This site on a metalloendopeptidase from orb-weaver spiders (Araneidae) posed a mixed chemical problem: a binder had to satisfy the backbone of an exposed strand, cover nonpolar side chains and accommodate the charges around them. All structures and binding changes here were computed by a predictive model, and none was measured.

Target sequence: MKRWSGRFPAEIDDGRHYTFYYKLERSLNPYRTRIEEAMEEIESHSRIQFEPRRRQKCYLTLTKRDGCWFEGSGECRTRISLGMDCTEFGTILHELLHAIGFEHEQNRPDRSDYIIINWRNIEDENRDQFKKLRPGKYDWMDFHIDFGSIMMYESYAFSRNGKMTIQRKDGEEIEDNEELSLWDIEKLKLL

Starting minibinder, 65 residues: RRRYPVEIYVYDVRDPSDGRDYYAIFIYVRDRNGDVVGSYEARVPADNDLSLRTFYRRLSQLRLR

A model of the two together, with the target as the first chain:
């Protein structure tokens, strides 16, 4: 039985680059330069390239819908929403990293060695954002959890009551990260 | 530089010799003439989700002819 078939979302060349094609919807034109700067930041540390889509079947659509999200992981056509209050540089980086295959640090299969999730403090509609990835082949290249990662939620993310949703076992607070960490960069180099 | 789309096929496979489930992964890169210029085939245990990161590692090992 076939589980999956399709095209990888990027094209490859003679082993050097992975090119993701994108379509920027008109509603995001005021943010084009900022979006391109985030793309360049990722390109500068990796074999990833972003290019405007022309005729390619597989592409990433950047749109202004409700909220900040990425959908279509592993699919030929994917979408990023950069809605109201979602156009900060760090948020754009975060969603672009999802599009090229990064996952949330707090959802690592081994997260329980490092953090506690306070489910009772999480807004009901956002509990799925804290689901642990299945164990196995989620290969983060032998890195442990990175509290400084652009893919790491801060301690009060989606709090329904102002209390921590994510607690570090060492007692420290997780800050809101706005740029690629050193380990984000190292992971990008390894792609 | 020439860029190529990448085709990926994943099948659920039950190995009768050990009774376990595997993913059989096939990756093909074809030029405009339809000739295969790179390919990858493997089985992996079917105990975890597949992700784009699974495929980057496989793709980085391909040599395009």
């Amino acid at each position: 039985m076939k589980r999956w078939s399709g095209r990888f979302p990027a094209e490859i060349d003679d082993g050097r680059h992975y090119t993701f094609y994108y379509k920027l919807e008109r509603s995001l034109n005021p943010y084009r330069t900022r979006i391109e700067e985030a793309m360049e930041e990722i390109e500068s540390h990796s074999r990833i390239q972003f290019e405007p889509r022309r005729r390619q079947k597989c592409y990433l659509t950047l749109t202004k819908r409700d909220g900040c999200w990425f959908e279509g992981s592993g699919e030929c056509r994917t979408r990023i929403s950069l809605g109201m209050d979602c156009t900060e540089f760090g948020t754009i980086l975060h969603e672009l990293l999802h599009a090229i295959g990064f996952e949330h640090e707090q959802n690592r299969p081994d997260r329980s060695d490092y953090i506690i999730i306070n489910w009772r403090n999480i807004e009901d509609e956002n509990r799925d954002q804290f689901k642990k990835l299945r164990p196995g082949k989620y290969d983060w290249m032998d890195f442990h959890i990175d509290f400084g990662s652009i893919m790491m939620y801060e301690s009060y993310a989606f709090s329904r009551n102002g209390k921590m949703t994510i607690q570090r076992k060492d007692g420290e607070e997780i800050e809101d990260n706005e740029e690629l960490s050193l380990w984000d960069i190292e992971k990008l180099k390894l792609l | 530089r020439r860029r190529y789309p990448v085709e990926i096929y994943v099948y659920d496979v039950r190995d009768p010799s050990d009774g376990r489930d595997y993913y059989a992964i096939f990756i093909y890169v074809r030029d405009r003439n339809g000739d295969v210029v790179g390919s990858y085939e493997a089985r992996v245990p079917a105990d975890n989700d597949l992700s784009l990161r699974t495929f980057y590692r496989r793709l980085s090992q391909l040599r395009l002819r």

## Mutant 1: N48Q, R53F

The binder's loop residue Asn48 touched target Gly136, while Arg53, on its helix, lay against target Trp140 and hydrogen-bonded to the Asp139 backbone. The predicted effect of N48Q with R53F was strongly favorable, and this mutant became the running best.

Gln48 made no lasting contact, but Phe53 nestled among target Gly101, Phe102, Asp139, Trp140 and Leu191. An aromatic ring plausibly suited this largely nonpolar patch better than a charge, though the edits were not tested separately.

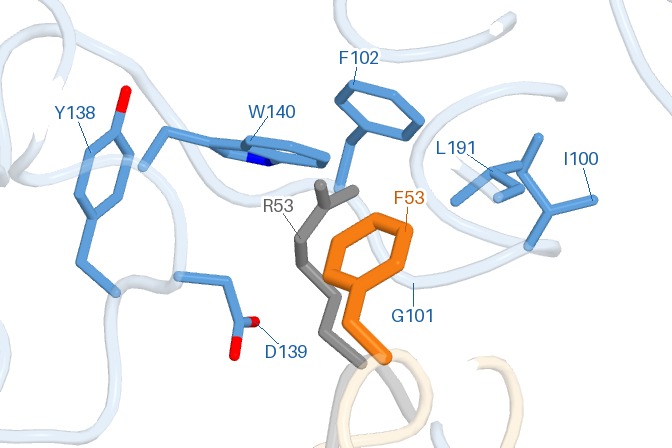
R53F near target Phe102, Trp140 and Leu191, with the old side chain gray, the new one orange and target residues blue. Each close-up shows one of several predicted models, with close polar atoms joined by dashes; a bond that most other predictions lack is treated as absent in the text.

## Mutant 2: I8V, Y23L

Ile8, on the binder's first strand, paired with the backbone of target Gly6 and touched Trp4 and Phe8. Tyr23, on its second strand, grazed target Lys2. With I8V and Y23L, predicted affinity held steady, and neither was kept.

Val8 lost target Phe8, while Leu23 reached target Arg3. These changes may have been minor or may have cancelled.

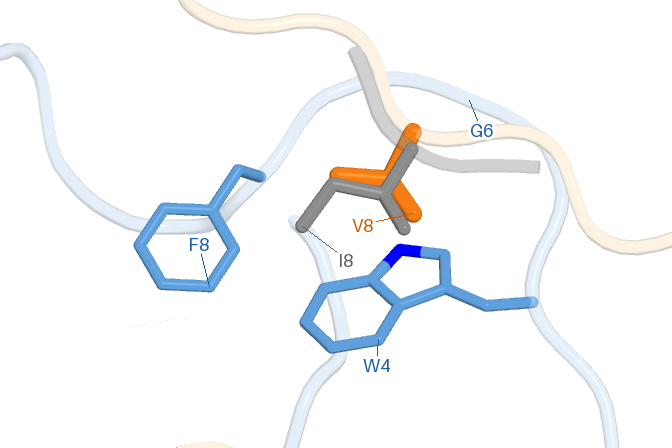
I8V beside target Trp4, Gly6 and Phe8.

## Mutant 3: E7K, Y23S, F55V

The binder's Glu7 brushed target Gly6 and Arg7, its Tyr23 grazed target Lys2, and its helical Phe55 covered target Trp4 and Phe8. Bearing E7K, Y23S and F55V, the binder was predicted to bind far less strongly, so the edits were dropped.

Lys7 brought a positive charge near target Arg7, Ser23 made no stable contact, and Val55 lost target Trp4. Repulsion and reduced aromatic packing could both have contributed.

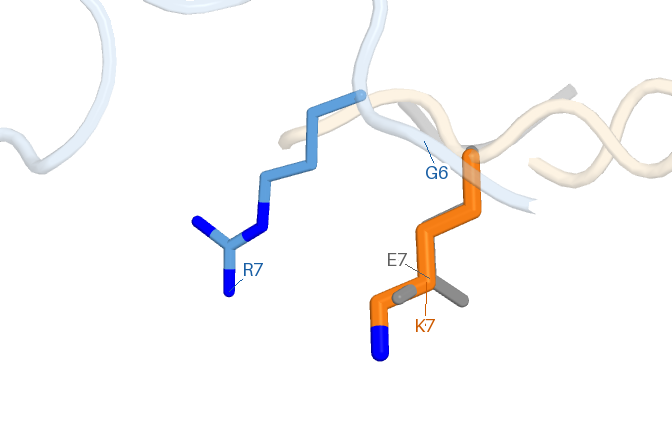
E7K beside target Gly6 and Arg7.

## Mutant 4: E7D, I8V

E7D and I8V shortened two strand residues: Glu7, which skimmed target Arg7, and Ile8, which touched target Trp4 and Phe8. The modelled interaction was essentially unaffected, and the running best stood.

Asp7 formed a salt bridge with target Arg7, while Val8 lost target Trp4. The bridge may have been worth little, or offset by lost packing.

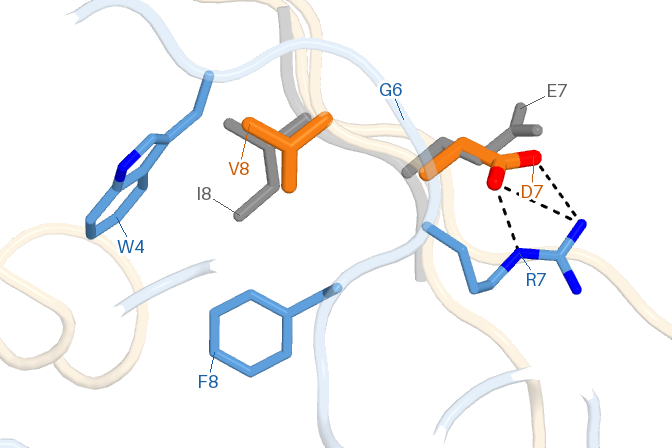
E7D and I8V with target Trp4, Arg7 and Phe8.

## Mutant 5: V6M, F53V, L59F

The binder's strand residue Val6 and helix residue Leu59 both touched target Phe8 and Ile12, and its Phe53 occupied the patch around target Trp140. The predicted outcome of V6M, F53V and L59F was a large loss of binding, and none was retained.

Met6 added target Glu11 and Tyr18, but Val53 lost target Phe102 and Phe59 lost target Ile12. Two enlarged side chains may have crowded one region while valine underfilled another.

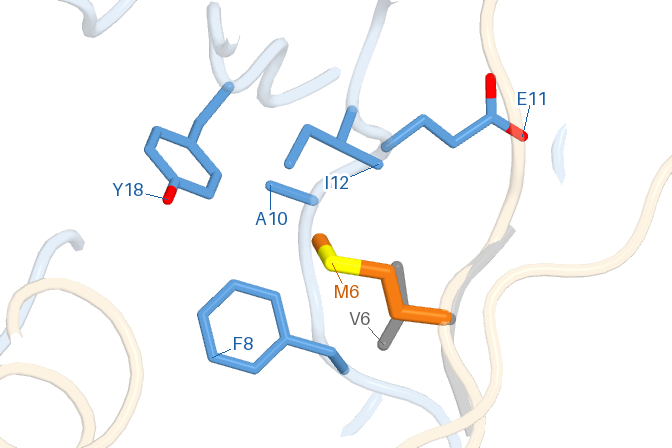
V6M among target Phe8, Glu11, Ile12 and Tyr18.

## Mutant 6: L52N, F55I

L52N and F55I altered the helix, where Leu52 touched target Trp4, Phe8, Pro9, Ile100 and Gly101, and Phe55 shared the two aromatic partners. The prediction was sharply reduced binding, and the pair was discarded.

The binder could not be placed reliably, so its new contacts were unknown. A polar amide in nonpolar surroundings and the loss of a ring were both plausible causes.

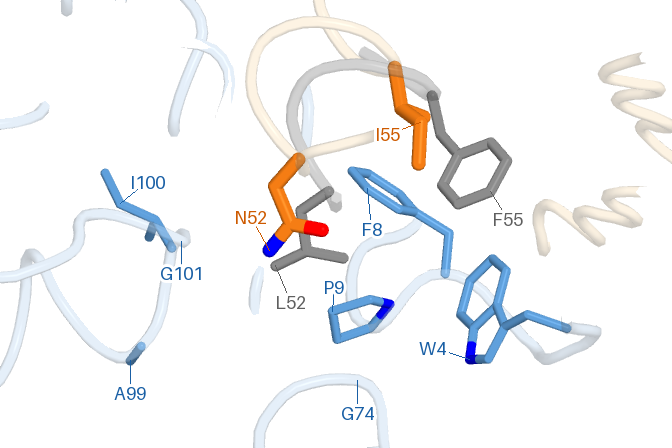
L52N and F55I near target Trp4, Phe8, Pro9 and Ile100.

## Mutant 7: I8L, D49L

The binder's Ile8 rested on target Trp4 and Phe8, and its loop residue Asp49 formed a salt bridge with target Arg134 and touched Lys137. The computed verdict on I8L with D49L was strongly unfavorable, leaving the running best unchanged.

No dependable binding geometry emerged. Leu49 could not form a salt bridge, and the different branching of Leu8 may have fitted poorly.

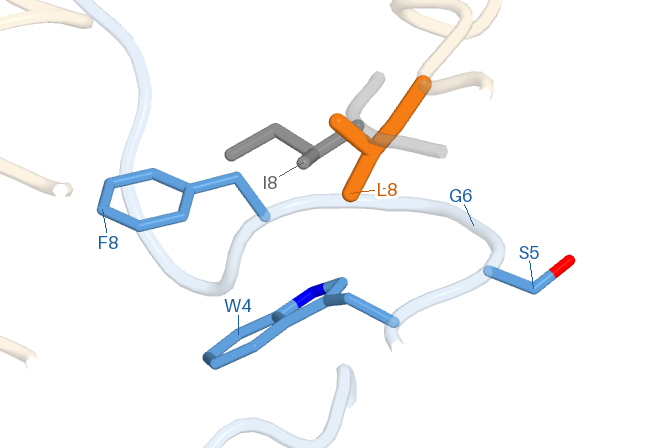
I8L laid onto the earlier design's pose, near target Trp4 and Phe8.

## Mutant 8: V6E, D49N, S51R

The binder's Val6 touched target Phe8 and Ile12, its Asp49 paired with target Arg134, and its Ser51 hydrogen-bonded to target Asp139. With V6E, D49N and S51R, predicted affinity fell steeply, and all were set aside.

The arrangement of the complex was uncertain. Possible costs included a charge on a nonpolar surface, a neutralized salt bridge and a bulky replacement for serine.

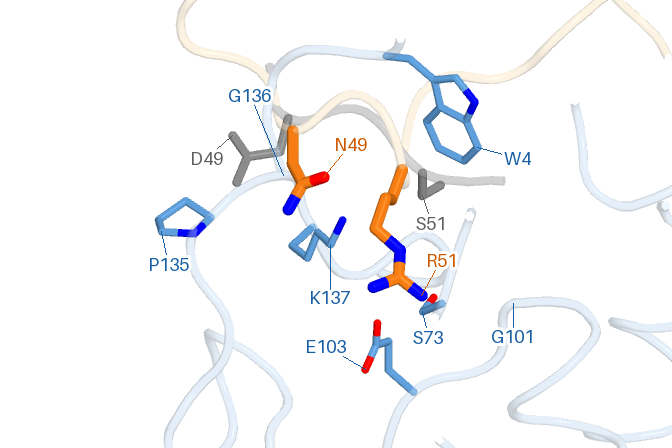
D49N and S51R laid onto the earlier design's pose, near target Glu103, Gly136 and Lys137.

## Mutant 9: V6T, D49S, L62M

V6T, D49S and L62M changed the same valine and aspartate, along with loop residue Leu62, which shared a backbone hydrogen bond with target Arg16. Bearing these edits, the binder was expected to bind far more weakly, and they were not kept.

Again no reliable placement was found. Threonine preserved valine's shape but added polarity, and serine removed the charge facing target Arg134. Either could have mattered, as could Met62.

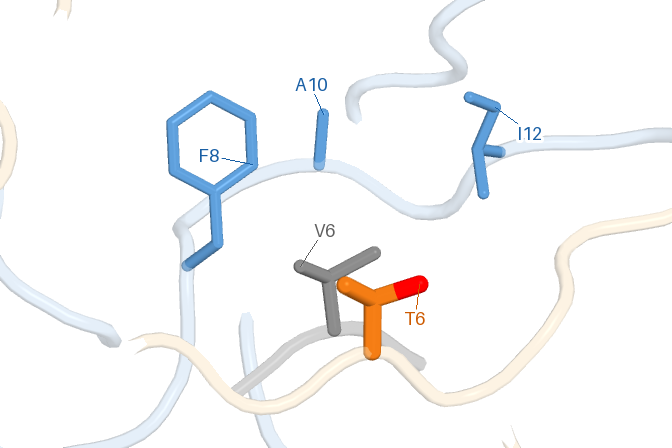
V6T laid onto the earlier design's pose, beside target Phe8, Ala10 and Ile12.

## Mutant 10: R3L, P5K, R32K

In the binder's loops, Arg3 touched target Thr19 and formed a salt bridge with Glu51, Pro5 lay on target Arg7, and Arg32 had no regular partner. The predicted interaction was little affected by R3L, P5K and R32K, so the running best stood.

Leu3 only skimmed the target, Lys5 touched target Glu11 but approached the like-charged Arg7, and Lys32 stayed free. The binder's Arg1 took over the bridge to target Glu51, perhaps compensating.

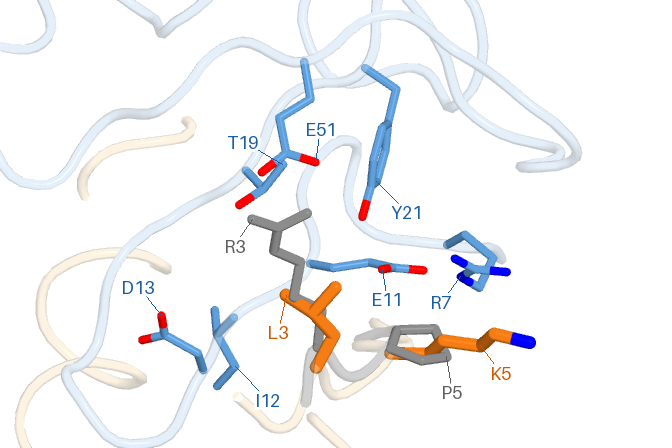
R3L and P5K near target Arg7, Glu11, Thr19 and Glu51.

## Mutant 11: Y23L, L50V, R58M

The binder's Tyr23 grazed target Lys2, its loop residue Leu50 made a backbone hydrogen bond with target Lys137, and its helical Arg58 had no consistent contact. The predicted outcome of Y23L, L50V and R58M was a gain in binding, and all three entered the running best.

Leu23 met target Arg3, Val50 kept the backbone bond, and Met58 stayed off the target. The binder's Val10 gained a backbone bond to target Arg3, and its Tyr11 settled against target Met1 and Lys2. Better strand pairing may explain the gain, but no single edit could be credited, and Y23L had been neutral alongside I8V.

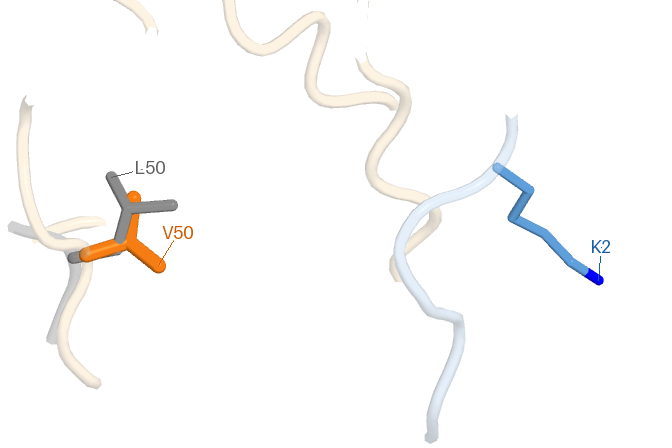
L50V, with target Lys2 drawn.

## Mutant 12: I8V, S60A

I8V trimmed the side chain on target Trp4 and Phe8, and S60A replaced a helical serine that brushed target Arg16 and Tyr18. The prediction was no real effect on binding, and neither was adopted.

Val8 kept its backbone bond but lost target Phe8, while Ala60 leaned on target Arg16. Position 8 again appeared to tolerate valine.

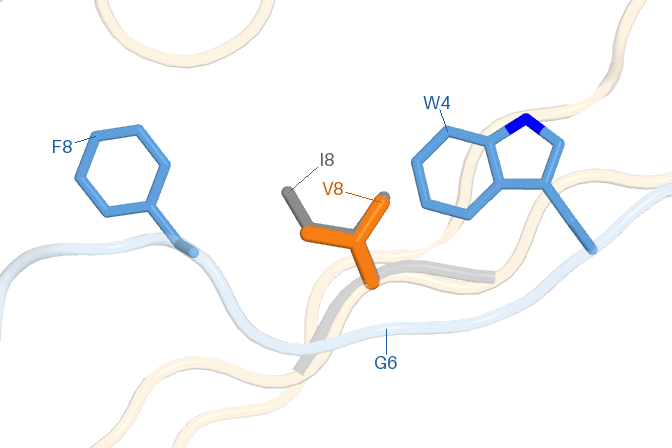
I8V against target Trp4, Gly6 and Phe8.

## Mutant 13: V10I, Q48N

The binder's Val10 paired with the backbone of target Arg3 and Trp4, while its Gln48 had no settled partner. V10I with Q48N was computed to be neutral, and the running best remained.

Ile10 kept the pairing and added packing against target Arg3, and Asn48 stayed free. The harmless return to asparagine suggested that R53F drove the first mutant's gain.

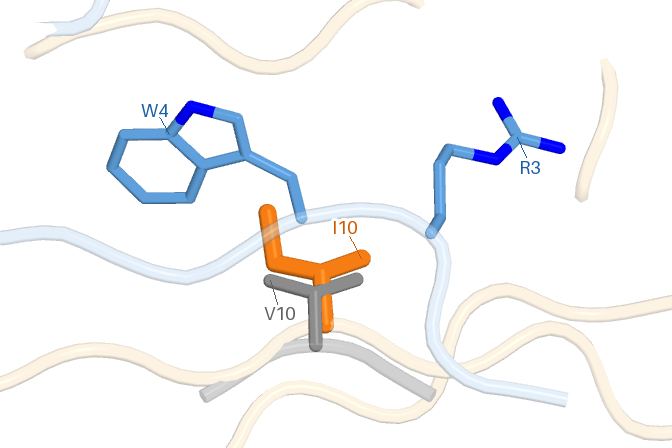
V10I beside target Arg3 and Trp4.

## Mutant 14: P5Y, V10I

The binder's Pro5 rested on target Arg7, and its Val10 on target Trp4. With P5Y and V10I, predicted affinity stayed level, and neither was carried forward.

Tyr5 and Ile10 kept those partners, and the backbone bonds at position 10 survived. Both positions apparently had room for a larger side chain.

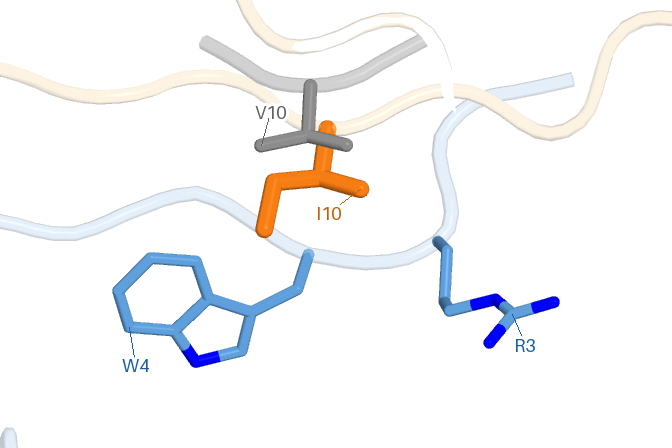
V10I with target Arg3 and Trp4.

## Mutant 15: R3S, Y4M

The binder's Arg3 engaged target Thr19 and Glu51, and its Tyr4 paired with the backbone of target Ile12. Bearing R3S and Y4M, the binder was predicted to bind much less strongly, and both were dropped.

No trustworthy complex was obtained, so contacts could not explain the loss. Since leucine had been tolerated at position 3, losing arginine alone seemed an incomplete explanation.

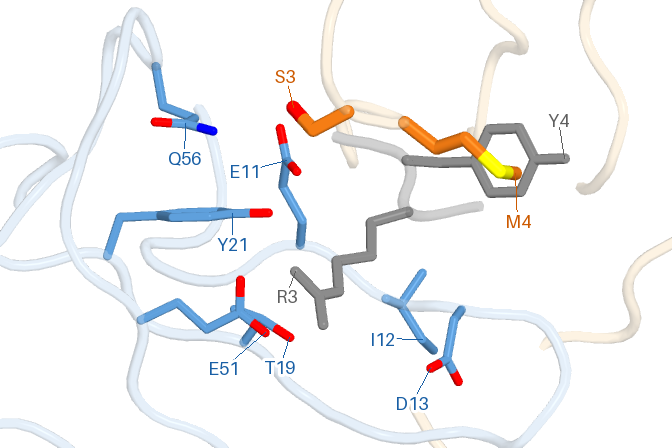
R3S and Y4M laid onto the earlier design's pose, near target Ile12, Thr19 and Glu51.

## Mutant 16: P5R, V10I, L52F

The binder's Pro5 touched target Arg7, its Val10 touched target Trp4, and its Leu52 sat among target Phe8, Pro9, Ile100 and Gly101. With P5R, V10I and L52F, the modelled interaction suffered, and the running best stood.

Arg5 approached the like-charged target Arg7, Ile10 kept its pairing, and Phe52 also reached target Phe20 and Gly74. However, the binder's Val50 lost its bond to target Lys137, and its Phe55 left target Trp4. As Lys5 and Ile10 had been tolerated, crowding by Phe52 was the likelier cause, though unproven.

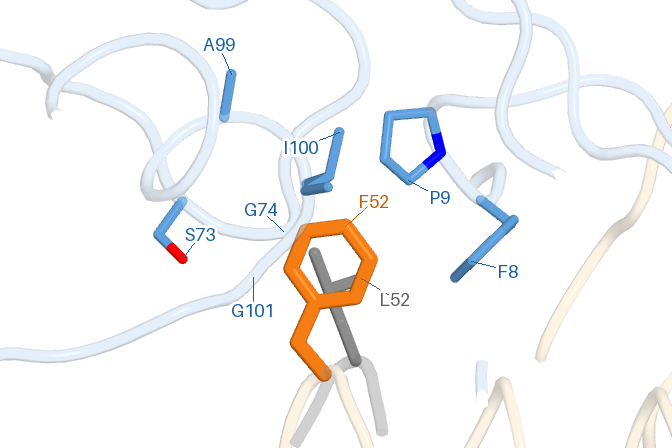
L52F among target Phe8, Pro9, Gly74 and Ile100.

## Overall best

Mutant 11 was the best design, carrying Y23L, N48Q, L50V, R53F and R58M, with predicted binding far better than at the start.

Final sequence: RRRYPVEIYVYDVRDPSDGRDYLAIFIYVRDRNGDVVGSYEARVPADQDVSLFTFYRMLSQLRLR

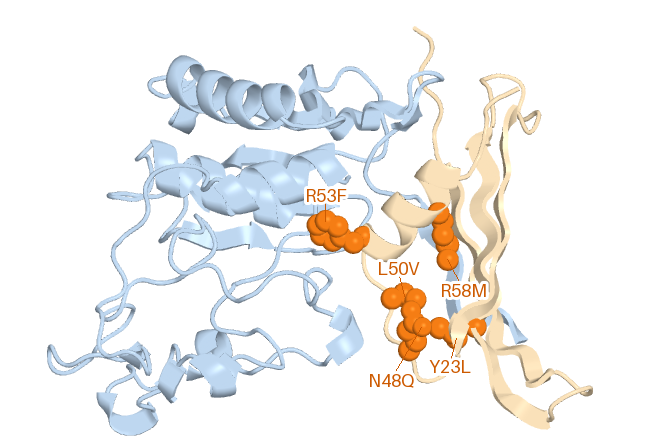
The final complex, with the target pale blue, the binder pale orange and side chains that differ from the start as orange spheres.

## What the predictions favored

The predictions favored a binder strand that paired with the target's N-terminal backbone through positions 4, 6, 8, 10 and 12. Compact, beta-branched nonpolar residues suited it: valine at 6, and valine or isoleucine at 8 and 10. On the binder's helix, Leu52, Phe55, Tyr56 and Leu59 surrounded target Phe8, while an aromatic ring at 53 covered the patch at target Phe102 and Trp140. At the rim, the favored design set Asp49 against target Arg134 and an arginine against target Glu51.

Binder positions 5 and 48 appeared permissive. Predicted losses accompanied polar or longer residues at 6, lysine at 7, leucine at 8, removal of the charge at 49, polar or bulkier residues at 52, loss of the rings at 53 or 55, and R3S with Y4M. Each came in a combination, so individual blame remained uncertain, but the predictions favored avoiding them.